# Mutating an antibody Fv against a DUF7674 protein

The target is a DUF7674 domain-containing protein from Sphingobacterium.

Target sequence: MKNKDLFIADLIRIFPNLEEEILDEDYSFSITLQMGSLKRYIQKAIDDDNSDLFDAVVAFLNENLPLVDKKVQNTIFISFLEKLDFSGTPKFKQKLVGTLRRAHGYWKLHDRKKIPG

Starting Fv, numbered sequentially along each chain: VH: EVQLLESGGGLVQPGGSLRLSCAASGFTLSTFNMSWVRQAPGKGLEWVSSINVFIDSTYYADSVKGRFTISRDNSKNTLYLQMNSLRAEDTAVYYCAREFGYSKDKEIGTPVWGQGTTVTVSS VL: QAVLTQPASLSASPGASASLTCTLRSGILGSFRVIYWYQQKPGSPPQYLLRYLSDSYKQQGSGVPSRFSGSKDASANAGILLISGLQSEDEADYYCMIRRSKRRVFGGGTKLTVL

In silico complex, binder last:
């Protein structure tokens, strides 16, 4: 089971752009704030139709969501995944939801209409 | 191959202006944070300015704030440094540097530095 | 007071190890800072070597030999670049860097001589 710190360490190793904000003293105490940073980072990829960055985040989540504890997992859904706006690139919604549902069943347990687009 | 090529350096009098350019190839400029770092003759590295492309923020060293402006033109994949009110102490080699970022090619987007362009401020 | 302090020079023999220190100013806790290391040879731009926060968060630059490694000395409030099995090609200037309040701060650099 990965705790918050191990999950964050793996995240910023793959996505180093996040390092400065995620490790900032104002963010480092709260997984909720850190997931807000990830949300803003990925939202820019959605808005810019950046499939390479988006696919990398989906692959990271697919690999790591089954490994984290329930508290971290719930925060990722509530503070990050449910906050994404796919209106700029609707095809990405199906990719994210389809992949995570197929692999982990998360959307079978959560309200699917909470993810916009 | 990721490359950065600086240009626009030269000899200028105190109080003058120069605009440095940094042409990026092998990656999309708008997806990486970028910096200017300078090195005076015989001296160490001094950070000058950075641009954060995710929150559209610019940051400057105290020594250049109000005189220098970092900017970019995404259509030309080029970073700029506008230098105004130049002083003798601004004499240096100016390096354009890509910071860390995501790269599809497993190299994890490590920092890349250009060859530098020389700015000399002398009367 | 400098934010980062590095010794101006260091000498070591081929095959030996060199330990390059980067001391943070009092009031900046090195245990919570990612320390970045760069190598610069005469006439060339700097090159990224590695970054180190902890053993669980560190990263070696592409093509950087494994004999380069990062660590920290918490009692000295310092980052450390260790170069083992020194080779003549390791003779260079070495800079540390941290991010602070959105700024990037470099140390003064250490000239490593391999004799």

Every structure and every effect on binding described here comes from computation, not from experiment.

## Round 1: VH K104N

Per the model, VH K104N probably impairs recognition of the target. The lysine, in CDR-H3, rests against target D52 and forms a salt bridge with it. The variant cannot be placed reliably, but a shorter, uncharged asparagine could not keep that ion pair. The starting design remains the running best.

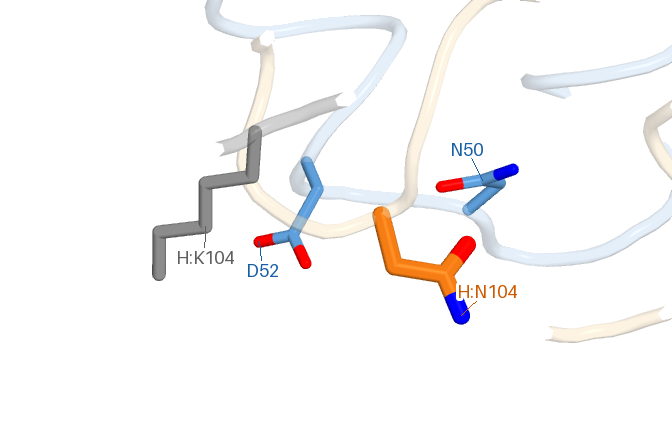
VH K104N overlaid on the earlier pose near target N50 and D52, with the old side chain gray, the new one orange and target residues blue. Here and below, any dashes link polar atoms that lie close in one sampled model; only those that persist from model to model count as bonds in the text.

## Round 2: VH F54Y and G101M

Against the target, the VH F54Y/G101M variant is predicted to perform worse than the running best. F54, in CDR-H2, lies against target N17 and Y41, while G101, in CDR-H3, grazes target P16 and N17. Both mutations add bulk, but without a dependable structure this round cannot separate their effects. Neither is kept.

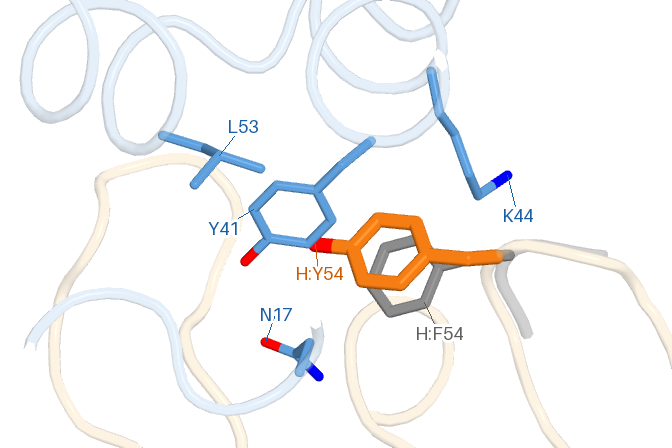
VH F54Y overlaid on the earlier pose near target N17, Y41, K44 and L53.

## Round 3: VH Y102F

For VH Y102F, the predicted outcome is essentially unchanged affinity. Phenylalanine preserves this CDR-H3 residue's packing against target F15, L53 and A56 and its backbone hydrogen bond to N17, and also touches D52. The hydroxyl therefore seems dispensable, though the running best retains tyrosine.

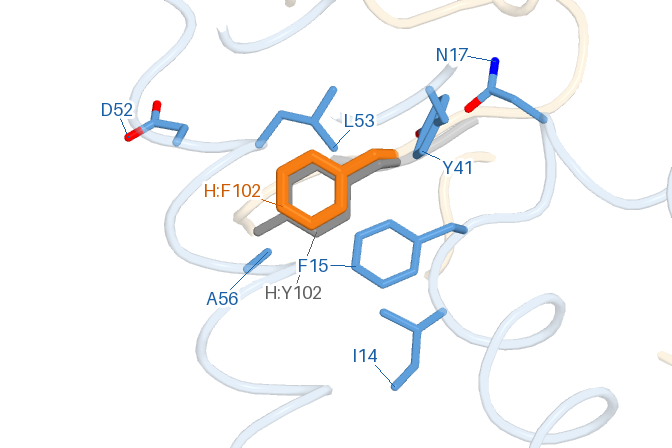
VH Y102F among target F15, N17, D52, L53 and A56.

## Round 4: VH I108V and VL R33K

Per the model, VH I108V with VL R33K probably enhances recognition. In CDR-L1, arginine only brushes target E25, whereas lysine forms a salt bridge with this loop residue. Neither side chain at VH 108, in CDR-H3, makes lasting target contact. The new ion pair is a plausible explanation, although neither mutation is tested alone. Both are carried forward.

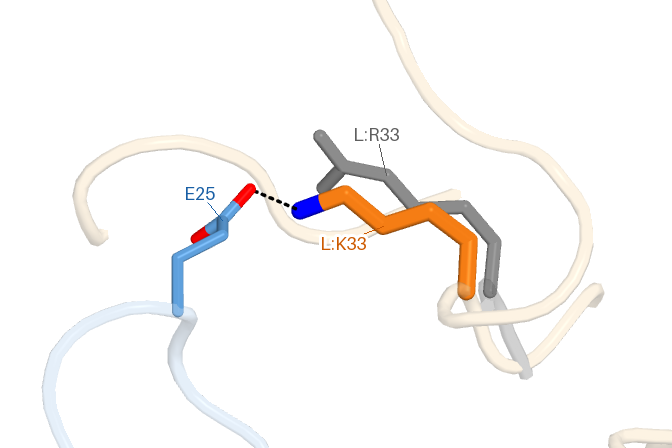
VL R33K beside target E25.

## Round 5: VH T31D and F54Y

The VH T31D/F54Y variant is expected to perform on par with the running best. Position 31, in CDR-H1, keeps its backbone hydrogen bond to target N17 despite the new side chain. At VH 54, tyrosine retains target Y41 but trades N17 and K44 for L18, perhaps an even exchange. The pair is set aside.

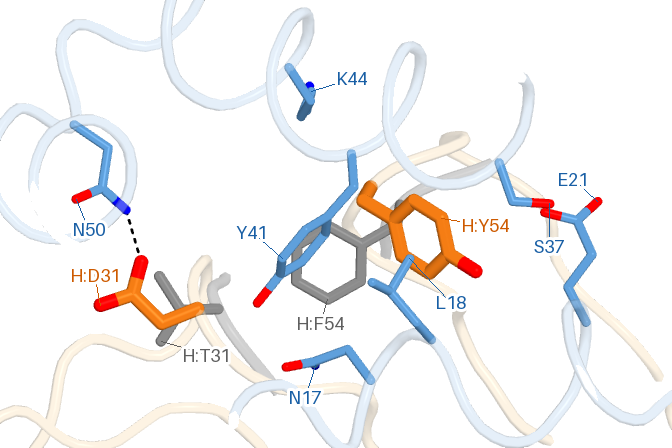
VH T31D and F54Y near target N17, L18, Y41 and K44.

## Round 6: VH T31S and G101K

For VH T31S with G101K, the predicted outcome is a large loss of affinity. No trustworthy complex emerges. Serine could in principle keep the backbone bond to target N17, so suspicion falls on the long, charged lysine replacing glycine beside target P16 and N17. The pairing leaves that unproven, and both are dropped.

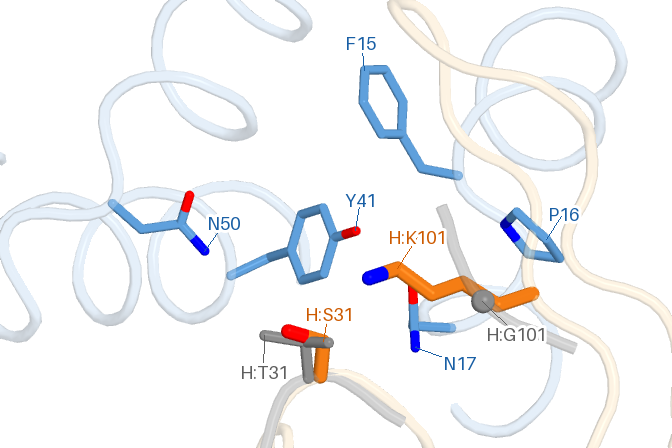
VH T31S and G101K overlaid on the earlier pose near target F15, P16 and N17.

## Round 7: VH F100P and VL R99Y

According to the model, VH F100P with VL R99Y probably improves recognition. Proline in CDR-H3 sits against target P16, as phenylalanine does, and may stiffen the loop. In CDR-L3, tyrosine gives up arginine's salt bridge to target E19 and lies against both E19 and E20.

Nearby, VL Y36 gains packing against target E19, while VL R51 loses its salt bridge and VL Y57 its packing there. VH F54 loses target K44. These mixed changes do not single out a cause. Both mutations join the running best.

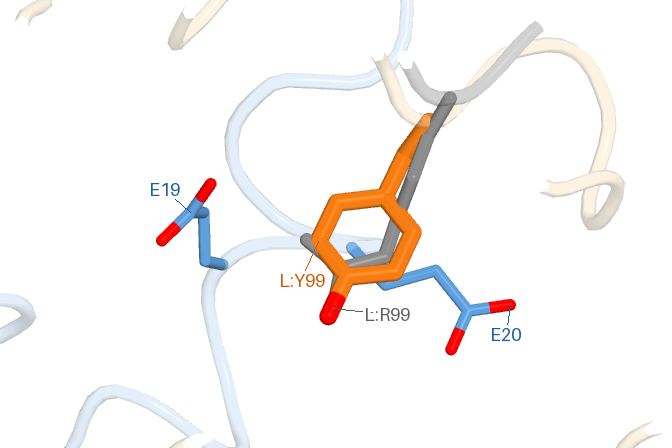
VL R99Y beside target E19 and E20.

## Round 8: VH P100T and G101W

Against the target, the VH P100T/G101W variant is predicted to perform far worse than the running best. It removes the proline contacting target P16 and puts the largest side chain where glycine skims P16 and N17. Crowding is plausible, but the binding geometry is too uncertain to show it. Neither mutation is retained.

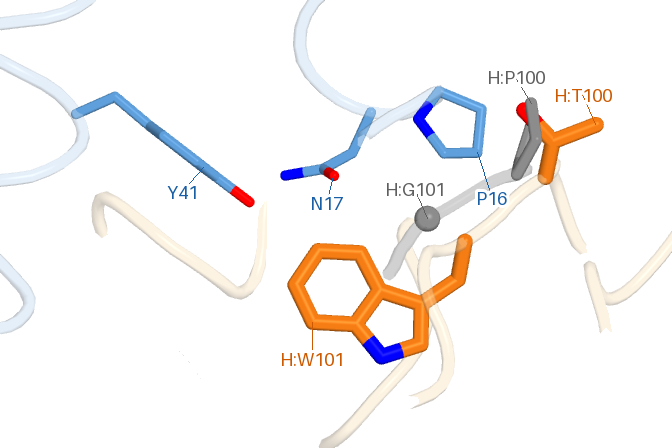
VH P100T and G101W near target P16, N17 and Y41.

## Round 9: VH G101I

For VH G101I, the computed outcome is a large drop in affinity. Again there is no reliable complex, but this time the glycine is replaced alone. Its close approach to target P16 and N17 may leave no room for a bulky side chain, or the loop may need glycine's backbone flexibility. Either reading fits the methionine, lysine and tryptophan variants too. Glycine stays.

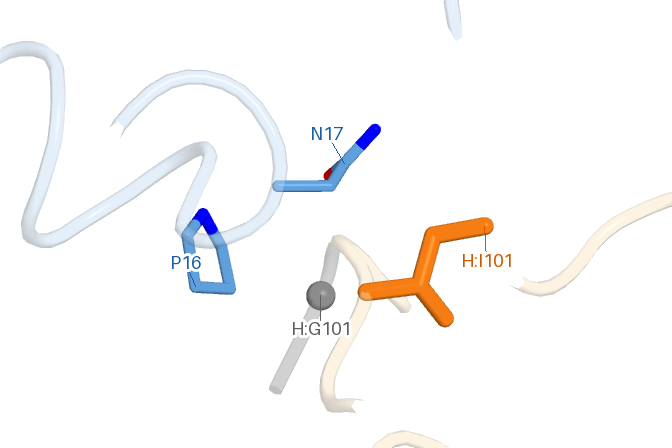
VH G101I beside target P16 and N17.

## Round 10: VH F54T and VL Y99T

Per the model, VH F54T with VL Y99T probably leaves recognition intact. VH T54 keeps target Y41 but loses N17, and VL T99 loses target E19 and scarcely reaches E20. Meanwhile, VL R51 regains its salt bridge and VL Y57 its packing with target E19, which may compensate for the missing rings. The running best is unchanged.

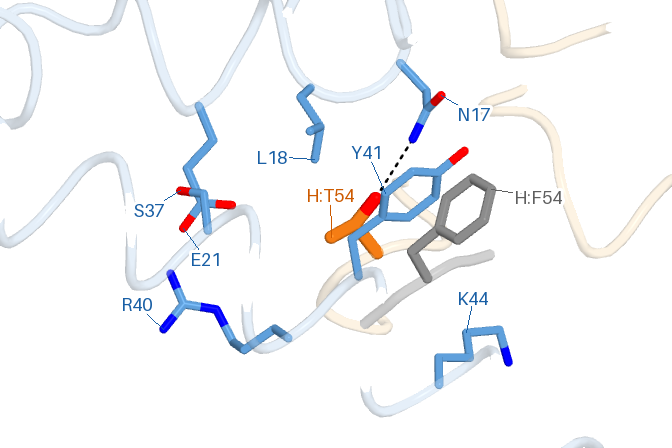
VH F54T near target N17, L18, R40, Y41 and K44.

## Round 11: VH V53E and Y102M

The VH V53E/Y102M variant is modelled as performing worse than the running best. Position 53, in CDR-H2, only grazes target K44 with either residue. Methionine keeps target F15 and A56 but loses L53 and the backbone bond to N17, although VH N33 gains a hydrogen bond to that residue's backbone. Losing the aromatic ring may be the cost, but V53E could contribute. Both are discarded.

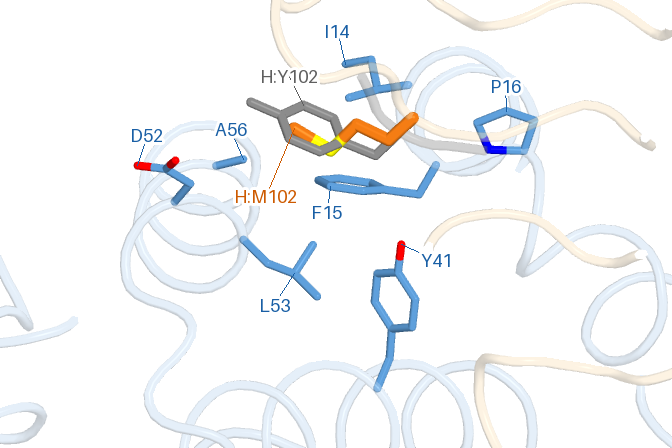
VH Y102M among target F15, D52, L53 and A56.

## Round 12: VH N33S and VL K102W

For VH N33S with VL K102W, the prediction is little change in affinity. Serine in CDR-H1 gives up faint contacts with target N17 and E20. In CDR-L3, tryptophan lies across target E20 and E21, where lysine only brushes E20. VH F54 also loses target N17, so gains and losses may cancel. Neither mutation is adopted.

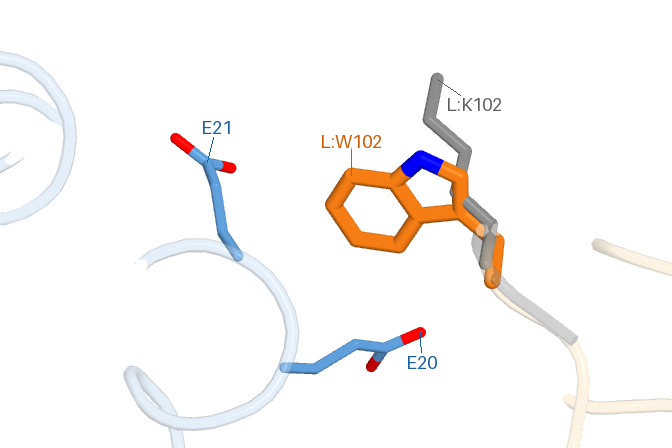
VL K102W beside target E20 and E21.

## Round 13: VH Y102L

Per the model, VH Y102L probably weakens recognition. Leucine retains target F15 but loses L53, A56 and the backbone bond to N17. VH K104 also loses its packing and salt bridge with target D52. Together with the phenylalanine and methionine variants, this suggests that a flat aromatic ring spans this hydrophobic patch better than an aliphatic chain. Tyrosine stays.

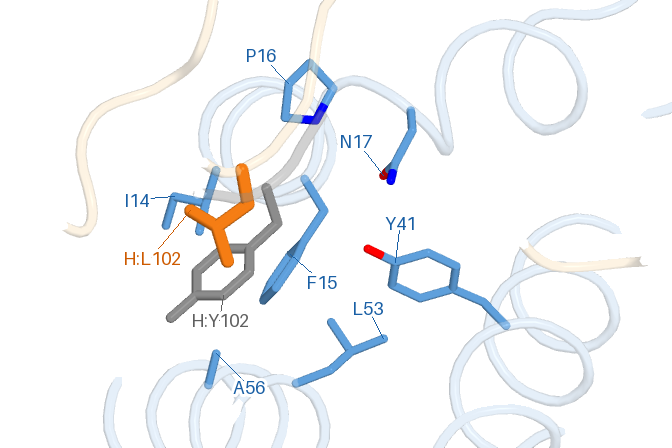
VH Y102L among target F15, N17, L53 and A56.

## Round 14: VH N52H

Against the target, the VH N52H variant is predicted to perform better than the running best. Asparagine in CDR-H2 hydrogen-bonds to target E20, which histidine hardly touches, so the local contacts do not explain the gain.

The effect may be indirect. VH F54 trades target N17 for R40. At target E19, VL R51 recovers its salt bridge and VL Y57 its packing, while VL Y99 loses contact. The mutation is kept.

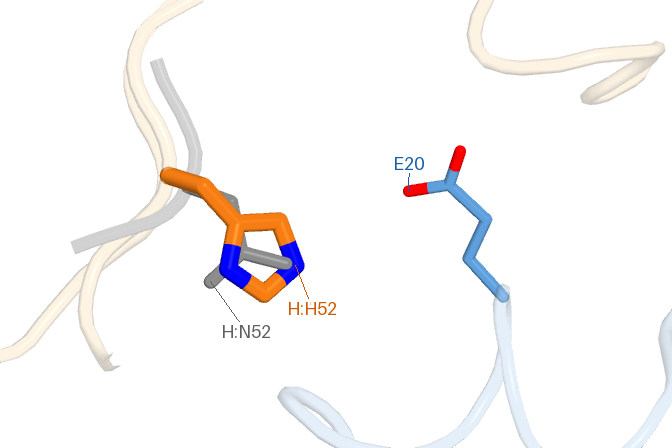
VH N52H beside target E20.

## VH N52H, F100P and I108V with VL R33K and R99Y

The best design overall combines these mutations. It is predicted to bind far better than the start, with moderate confidence in the modelled interface.

Final Fv: VH: EVQLLESGGGLVQPGGSLRLSCAASGFTLSTFNMSWVRQAPGKGLEWVSSIHVFIDSTYYADSVKGRFTISRDNSKNTLYLQMNSLRAEDTAVYYCAREPGYSKDKEVGTPVWGQGTTVTVSS VL: QAVLTQPASLSASPGASASLTCTLRSGILGSFKVIYWYQQKPGSPPQYLLRYLSDSYKQQGSGVPSRFSGSKDASANAGILLISGLQSEDEADYYCMIYRSKRRVFGGGTKLTVL

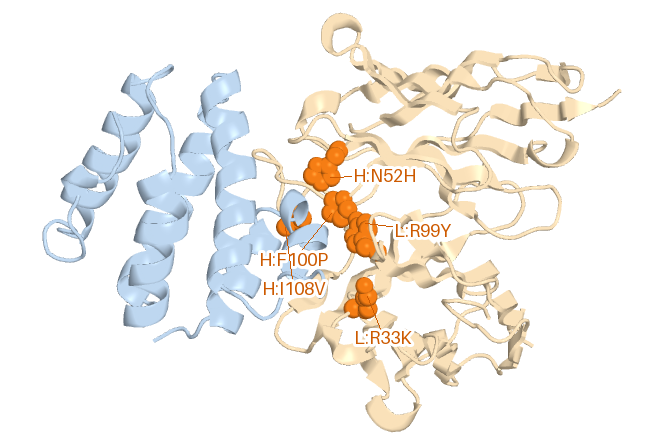
The final complex, with the target pale blue, the Fv pale orange and side chains that differ from the start as orange spheres.

In CDR-H3, the predictions favor glycine at VH 101, an aromatic ring at VH 102 against target F15, L53 and A56, and lysine at VH 104 opposite target D52. They also favor proline at VH 100, tested jointly with VL R99Y. In CDR-H2, histidine is preferred to asparagine at VH 52, while VH 54 reaches target Y41 with phenylalanine, tyrosine or threonine.

The target's glutamates appear to suit positive and aromatic partners. VL R51, R104 and K33 pair with target E19, E20 and E25 respectively, and VL Y36 and Y57 hydrogen-bond to E19, although of these binder positions only VL 33 is varied.

The predictions argue against removing the charge at VH 104, placing an aliphatic residue at VH 102 and, above all, adding bulk at VH 101.